Reading the interface of a minibinder for an acyl-CoA thioesterase

The target is a YbgC/FadM family acyl-CoA thioesterase from Gammaproteobacteria: MQSDNKNPVFSQVYRVYYEDTDAGGVIYHSNYLKFMERVRTEWLRSFGYSQHELAKEGLLFVVYSIALRYLAPGRLDDELIVTATVKEAKRASFVFFQQIYKQCVDGDNVLLCEGDVRLSLIDGVHFKSKPLPVGFIDKFLS

The starting design is a 64-residue minibinder: GSAEREVRLLERFRQALLEKIYERFDEVAKAKSKDGKGEVEVRAGFLIAREAAALMERLRREEQ

In silico complex, binder last:
């Protein structure tokens, strides 16, 4: 991509298991958050970092806020496409826009939920917002 | 404690905070969504201040 400076879409695919669903076979609302968290973890890993490496630097990315719209139910055995795009990057926070689609073989994928996840960087001593180290943001923005 | 112990404590803290957010999210969603649809917003900022410090102190004691 040139000139528009749009951030790429990162994605992973997950199968819905029994542990992800209620007795009626519908995905728990918080389980969408778990899938989204895994995608953000893999997004970070794609730059050579892990949650463990951040913790070694005394850095924790924690969820500051989550705002989701639930549009359609996901169910046991669905195959989900979970996306993440960096919507905003500031000195001490990121906002991801994330979507979860049900993958369909014979038609368009169905959007199940979407929304914003704001992460705050905090230190492990004072539990207060901490700016990202110089050069760290450049690795996360393409 | 050792550098490795401190890293493990931070990792446990992050996970525990996420789990509190997930629980709060399900509570709000159960109260507000209909037919599995709706808008849900949870703000965890209030958890980072005093509750986070207390959680970390509890985790430190459990590591003893």
């Amino acid at each position: 991509m040139q000139s528009d400076n749009k951030n790429p879409v990162f994605s992973q695919v997950y199968r819905v298991y029994y542990e992800d669903t209620d007795a009626g076979g519908v995905i728990y609302h918080s389980n969408y958050l778990k899938f989204m968290e895994r995608v953000r973890t893999e997004w970070l890993r794609s730059f050579g970092y892990s949650q463990h490496e951040l913790a070694k630097e005394g850095l924790l990315f924690v969820v500051y806020s989550i705002a989701l719209r639930y549009l359609a139910p996901g169910r046991l055995d669905d195959e989900l496409i979970v996306t993440a795009t960096v919507k905003e990057a500031k000195r001490a926070s990121f906002v991801f826009f994330q979507q979860i689609y049900k993958q369909c073989v014979d038609g368009d994928n169905v959007l199940l939920c979407e929304g914003d996840v704001r992460l705050s960087l905090i230190d492990g001593v004072h539990f207060k917002s901490k700016p990202l180290p110089v050069g760290f943001i450049d690795k996360f923005l393409s | 404690g050792s550098a490795e112990r401190e890293v493990r404590l931070l990792e446990r803290f992050r996970q525990a905070l996420l789990e509190k957010i997930y629980e709060r999210f399900d509570e709000v969603a159960k109260a507000k969504s209909k037919d599995g649809k709706g808008e849900v917003e949870v703000r965890a900022g209030f958890l980072i201040a005093r509750e986070a410090a207390a959680l970390m102190e509890r985790l430190r004691r459990e590591e003893q």

The binder's first helix crosses a site of helices, strands and loops, with its Arg14 forming a salt bridge to target Glu37 and its Phe25 lying against target Leu33, Ile66, Leu68 and Tyr70. A binder strand pairs with the target backbone between Tyr64 and Tyr70, and the second helix meets target Val62 and Phe127.

All structures and binding outcomes here are predictions, with no measurements behind them. Each mutant is made from, and compared with, the working design, the best one so far.

Q: Judge the D35N mutant: does binding to the target drop?

A: No, it is predicted to hold steady. Neither aspartate nor asparagine makes a lasting target contact from this binder loop, so the charge seems unimportant. The starting design stays.

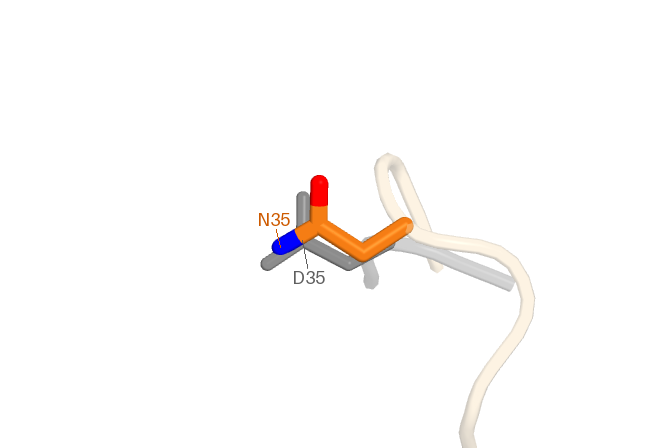
D35N, with the old side chain gray and the new one orange; target residues, blue in other close-ups, are too distant to appear. Throughout, dashed lines are the polar contacts of just the one model drawn; the discussion ignores those that don't recur across predictions.

Q: How would E11Q+Y22Q change the interaction with the target?

A: It would be expected to weaken it, and the pair is dropped. In the first helix, Gln11 keeps the hydrogen bond to target His52 but loses the packing against it. Gln22 still reaches target Ser30 and Lys34 but no longer Leu33. Losing the aromatic ring may be the cost, although neither replacement is tested alone.

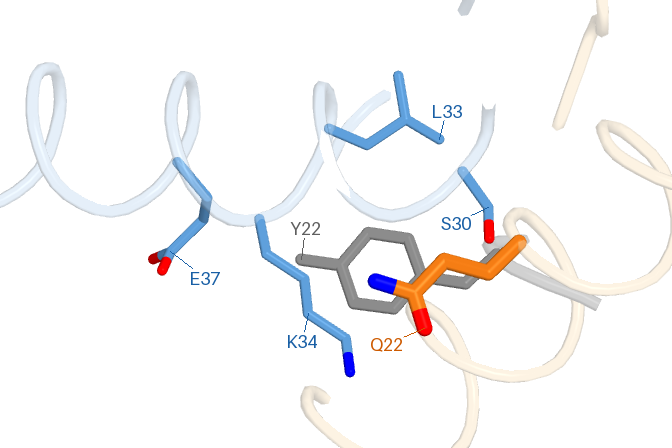
Y22Q beside target Ser30, Leu33, Lys34 and Glu37.

Q: Does S33L improve binding, or is it a liability?

A: It improves predicted binding. Serine in this binder loop only grazes target His29, whereas leucine rests against both His29 and Tyr70. The larger, nonpolar side chain probably covers ring surfaces that serine leaves open. S33L joins the working design.

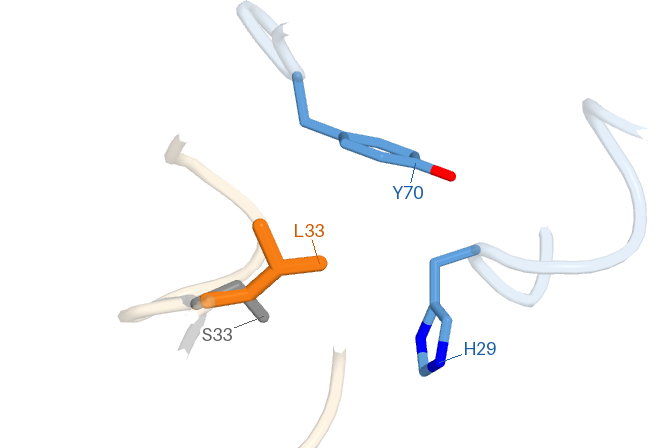
S33L with target His29 and Tyr70.

Q: Does G38F+E39S render the binder less effective at binding the target?

A: Yes, less effective as modelled, so it is set aside. On the binder strand, Phe38 keeps the backbone hydrogen bond to target Tyr70 and adds packing on His29 and Tyr70, while Ser39 loses most of glutamate's contact with target Arg69. That loss may matter, or phenylalanine may crowd the patch that binder Leu33 already covers.

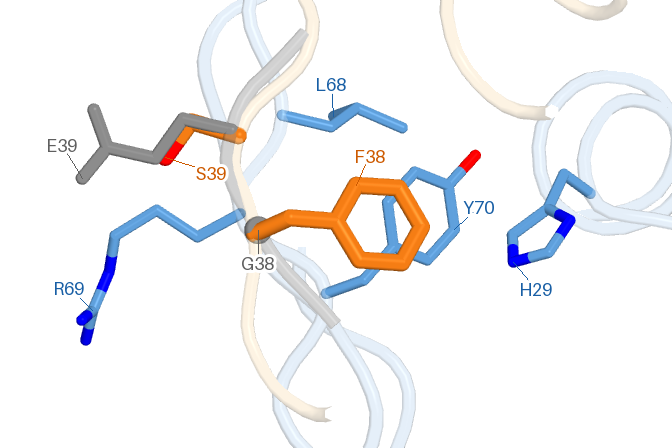
G38F+E39S near target His29, Leu68, Arg69 and Tyr70.

Q: If I21M were adopted, would it be worth keeping for binding purposes?

A: Not especially; computed binding barely changes. In the first helix, methionine keeps isoleucine's contact with target Val63 and adds Ile66, but binder Gly45 loses its backbone hydrogen bond to target Tyr64. These shifts may cancel, and isoleucine stays.

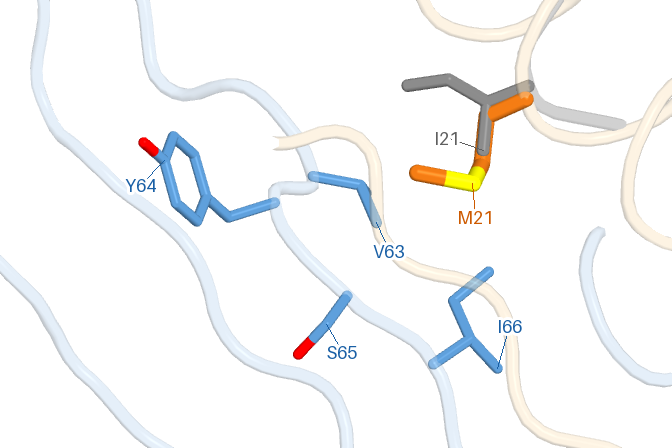
I21M alongside target Val63 through Ile66.

Q: Is A3E likely to improve, impair or maintain binding?

A: It is predicted to maintain it. Near the start of the first helix, neither alanine nor glutamate steadily engages the target. The working design is unchanged.

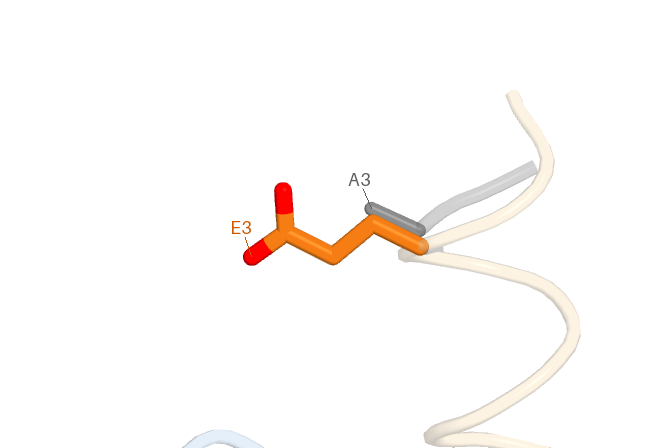
A3E, with no target residue near enough to draw.

Q: Judge the L10R+E11R mutant: does binding drop?

A: No, modelled binding holds steady. In the first helix, Arg10 retains leucine's contacts with target Leu60 and Gly124, adds Ala55 and Gly58, and hydrogen-bonds to the Ala55 backbone. Arg11 gives up glutamate's contacts with target His52 and Ala55. Gain may offset loss, and neither replacement is kept.

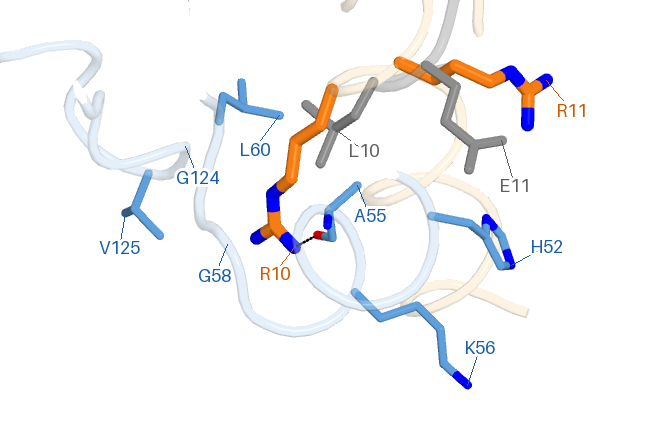
L10R+E11R among target His52, Ala55, Gly58, Leu60 and Gly124.

Q: How would A44G change the interaction?

A: The prediction is that it would hardly change it. This loop residue, just past the binder strand, bonds to target Tyr64 through its backbone, which glycine does too. Binder Tyr22 loses touch with target Lys34 at no evident cost. The working design stands.

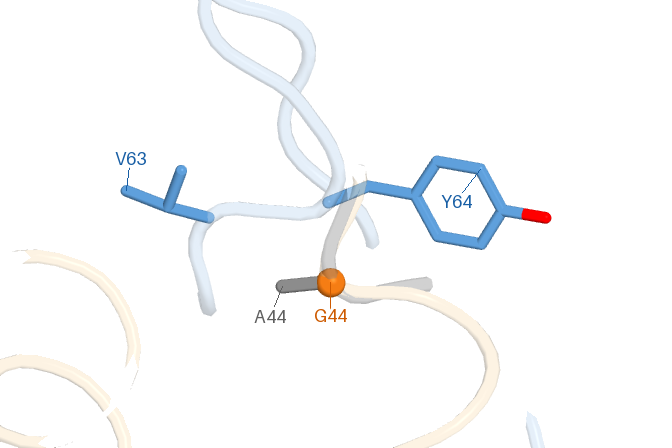
A44G next to target Val63 and Tyr64.

Q: Does L17M+E39T improve binding, or is it a liability?

A: Neither; it is computed to be neutral and is not adopted. Met17 in the first helix loses leucine's contact with target Val62, and Thr39 on the strand only brushes target Leu68 and Arg69. Glutamate's packing against Arg69 thus looks dispensable, which casts suspicion on G38F in the earlier pair.

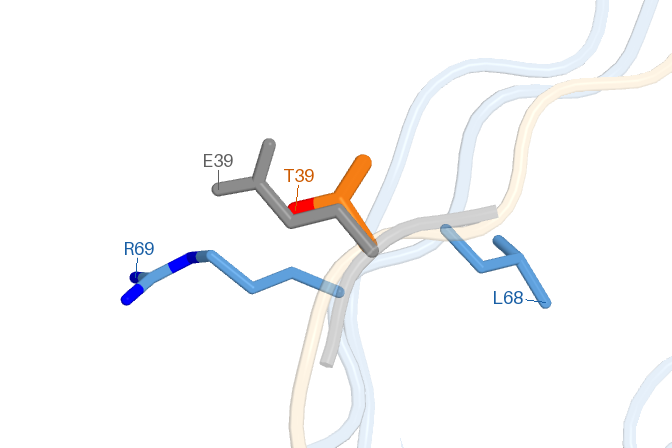
E39T facing target Leu68 and Arg69.

Q: Does R43V render the binder less effective?

A: No; it is predicted to be about equally effective. Valine, a good strand former, settles against target Tyr64 and Ser65, which arginine scarcely reaches. However, the backbone bond from binder Gly45 to target Tyr64 disappears, perhaps offsetting the gain. Arginine stays.

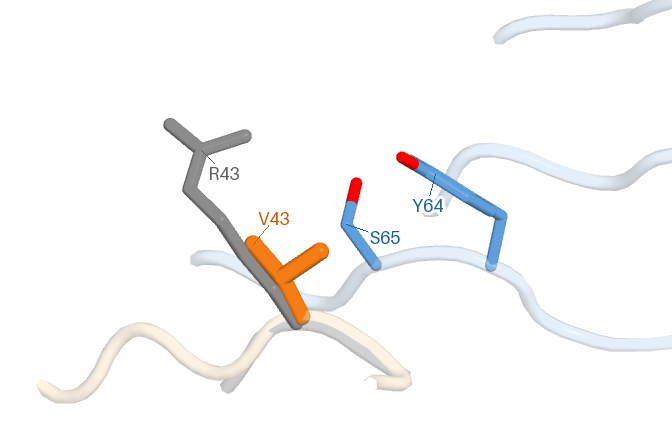
R43V with target Tyr64 and Ser65.

Q: If L33Q+K37F were adopted, would it be worth keeping?

A: No, predicted binding declines. In the binder loop, Gln33 loses leucine's packing on target His29 and Tyr70, while Phe37 extends lysine's contact with target Leu71 to Ala72 and Pro73. Binder Glu39 gains a salt bridge to target Arg69, but binder Ala44 and Gly45 lose their backbone bonds to Tyr64. Given the S33L result, removing leucine is a plausible cause, though K37F may contribute.

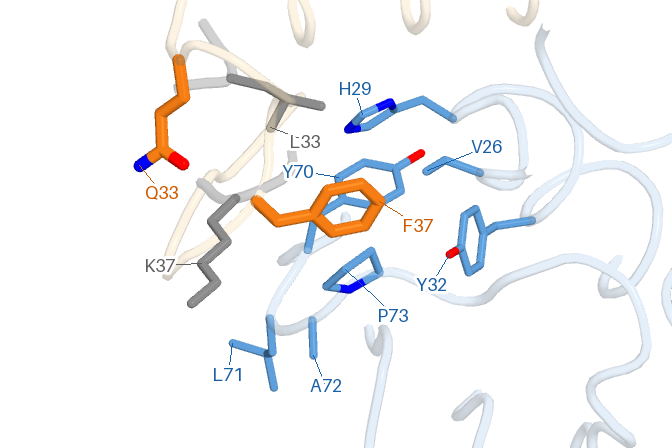
L33Q+K37F near target His29, Tyr70, Leu71, Ala72 and Pro73.

Q: Is F13W likely to improve, impair or maintain binding?

A: It is expected to maintain it. Tryptophan in the first helix keeps phenylalanine's contacts with target Leu60 and Phe127 and also reaches Val62. Extra bulk apparently earns little on this nonpolar patch, and the replacement is left out.

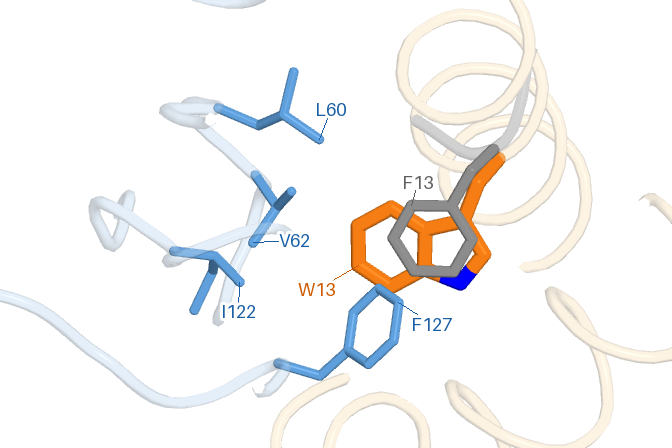
F13W amid target Leu60, Val62, Ile122 and Phe127.

Q: Judge the A49F+M56L mutant: does binding drop?

A: No, computed binding stays level. In the second helix, Phe49 reaches target Ile122, where alanine had no stable contact. Leu56 loses methionine's contact with target Phe127 and only skims Gly124, and binder Ala52 also leaves Phe127. This looks like one nonpolar patch traded for another, and it is not carried forward.

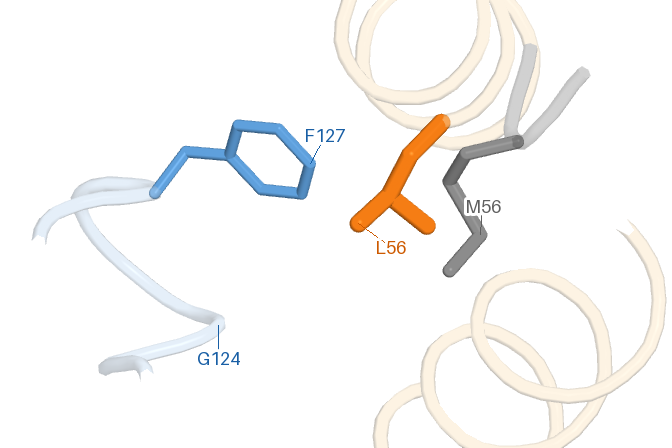
M56L beside target Gly124 and Phe127.

Q: How would F13L+A44G change the interaction?

A: It would be expected to strengthen it, and both replacements enter the working design. Leu13 touches target Leu60 and Phe127 as phenylalanine did, and Gly44 keeps the backbone bond to target Tyr64. Along the first helix, Leu10 gains target Ala55 and Gly58, Arg14 gains target Gln51, and Leu17 loses target Val62. Since A44G alone is neutral, F13L probably drives the gain, by itself or together with glycine. A smaller side chain may let the helix seat better.

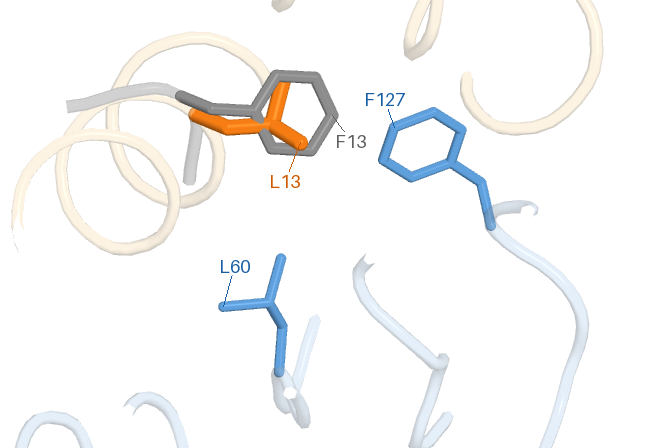
F13L with target Leu60 and Phe127.

Q: Does V42A+R43E improve binding, or is it a liability?

A: Neither; the prediction is neutral, and the pair is not kept. On the strand, Ala42 preserves the backbone bond to target Ile66, and Glu43, like arginine, lightly touches target Tyr64 and Ser65. This stretch seems to rely mainly on its backbone.

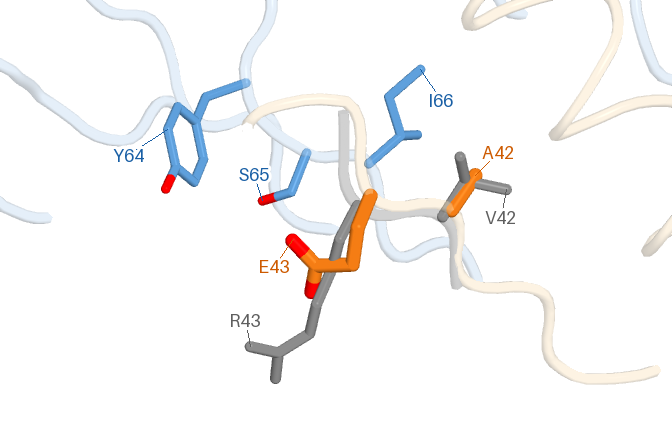
V42A+R43E along target Tyr64, Ser65 and Ile66.

Q: Does S2E+I21M render the binder less effective?

A: No; it is about equally effective as modelled. Binder position 2 has no stable target contact either way, and Met21 meets target Val63 and Ile66, which isoleucine now reaches too. Binder Tyr22 loses its hydrogen bond to the target Leu33 backbone without apparent penalty. The working design remains.

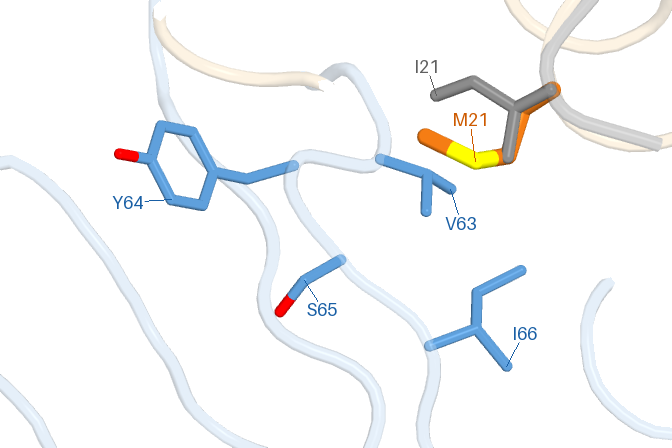
I21M beside target Val63, Tyr64, Ser65 and Ile66.

Q: If I21M+A52I were adopted, would it be worth keeping?

A: Not especially; predicted binding barely changes, and the pair is passed over. Met21 adds target Tyr64 to its contacts, and Ile52 in the second helix adds target Ile122 while keeping Phe127. Meanwhile binder Leu10 loses target Ala55 and Gly58, and binder Gly45 loses its bond to Tyr64. Again, gains from bulk seem to be paid for elsewhere.

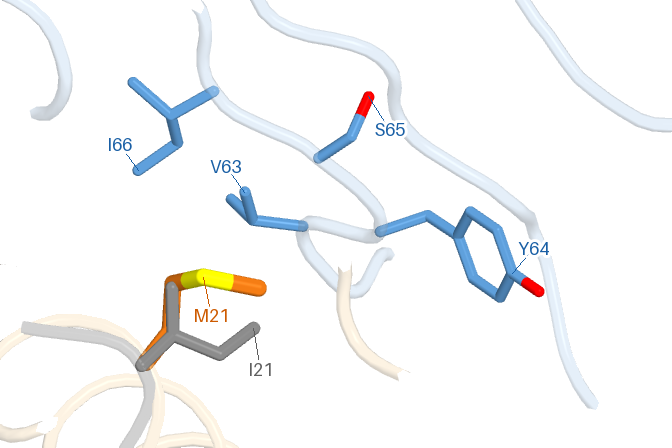
I21M with the target stretch from Val63 to Ile66.

Q: Is G38A+V42R likely to improve, impair or maintain binding?

A: It is predicted to impair it severely, and is discarded. Ala38 touches target Tyr70 but loses the backbone bond to it, and Arg42 loses the bond to target Ile66 along with any steady contact. Strand pairing therefore appears disrupted. Both mutants that replace Gly38 fare worse, suggesting little room for a side chain there, but arginine may also fit poorly where valine and alanine are accepted.

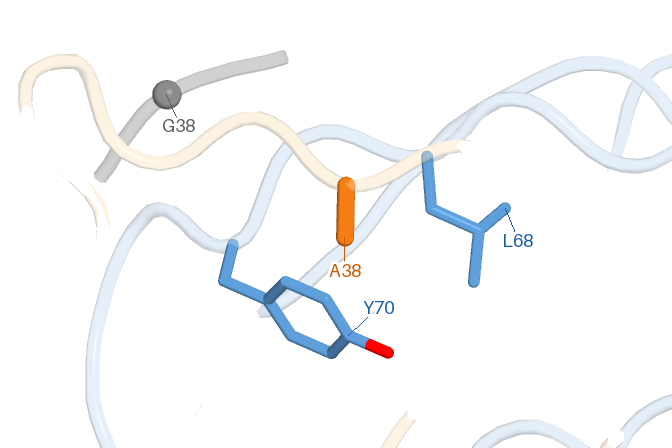
G38A near target Leu68 and Tyr70, with the old binder laid onto the new pose.

The best design overall carries F13L+S33L+A44G: GSAEREVRLLERLRQALLEKIYERFDEVAKAKLKDGKGEVEVRGGFLIAREAAALMERLRREEQ

It is predicted to bind far better than the starting design, and its interface is modelled with confidence.

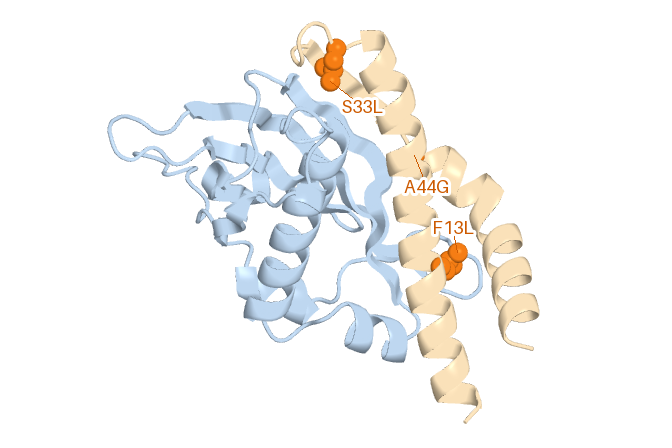
The whole final complex, with the target pale blue, the binder pale orange and side chains that differ from the start as orange spheres.

For this target, the predictions favor a binder strand whose backbone pairs with target Tyr70, Leu68 and Ile66 through binder Gly38, Val40 and Val42, with Gly44 and Gly45 continuing onto target Tyr64. They favor leucine at binder position 33, covering target His29 and Tyr70, and leucine at 13, tested alongside Gly44, against target Leu60 and Phe127.

The first helix also supplies nonpolar packing through Leu10, Ile21, Tyr22 and Phe25, and a salt bridge from Arg14 to target Glu37, while the second helix covers target Phe127. Binder Arg14 and Phe25 are never replaced, so their value is inferred from contacts alone.

The predictions give no reward for extra bulk at binder positions 13, 21, 49 or 52, or for charge changes away from the interface. They argue against a polar residue at 33 and, on the less certain evidence of paired replacements, against glutamine at 22, arginine at 42 and giving up the glycine at 38.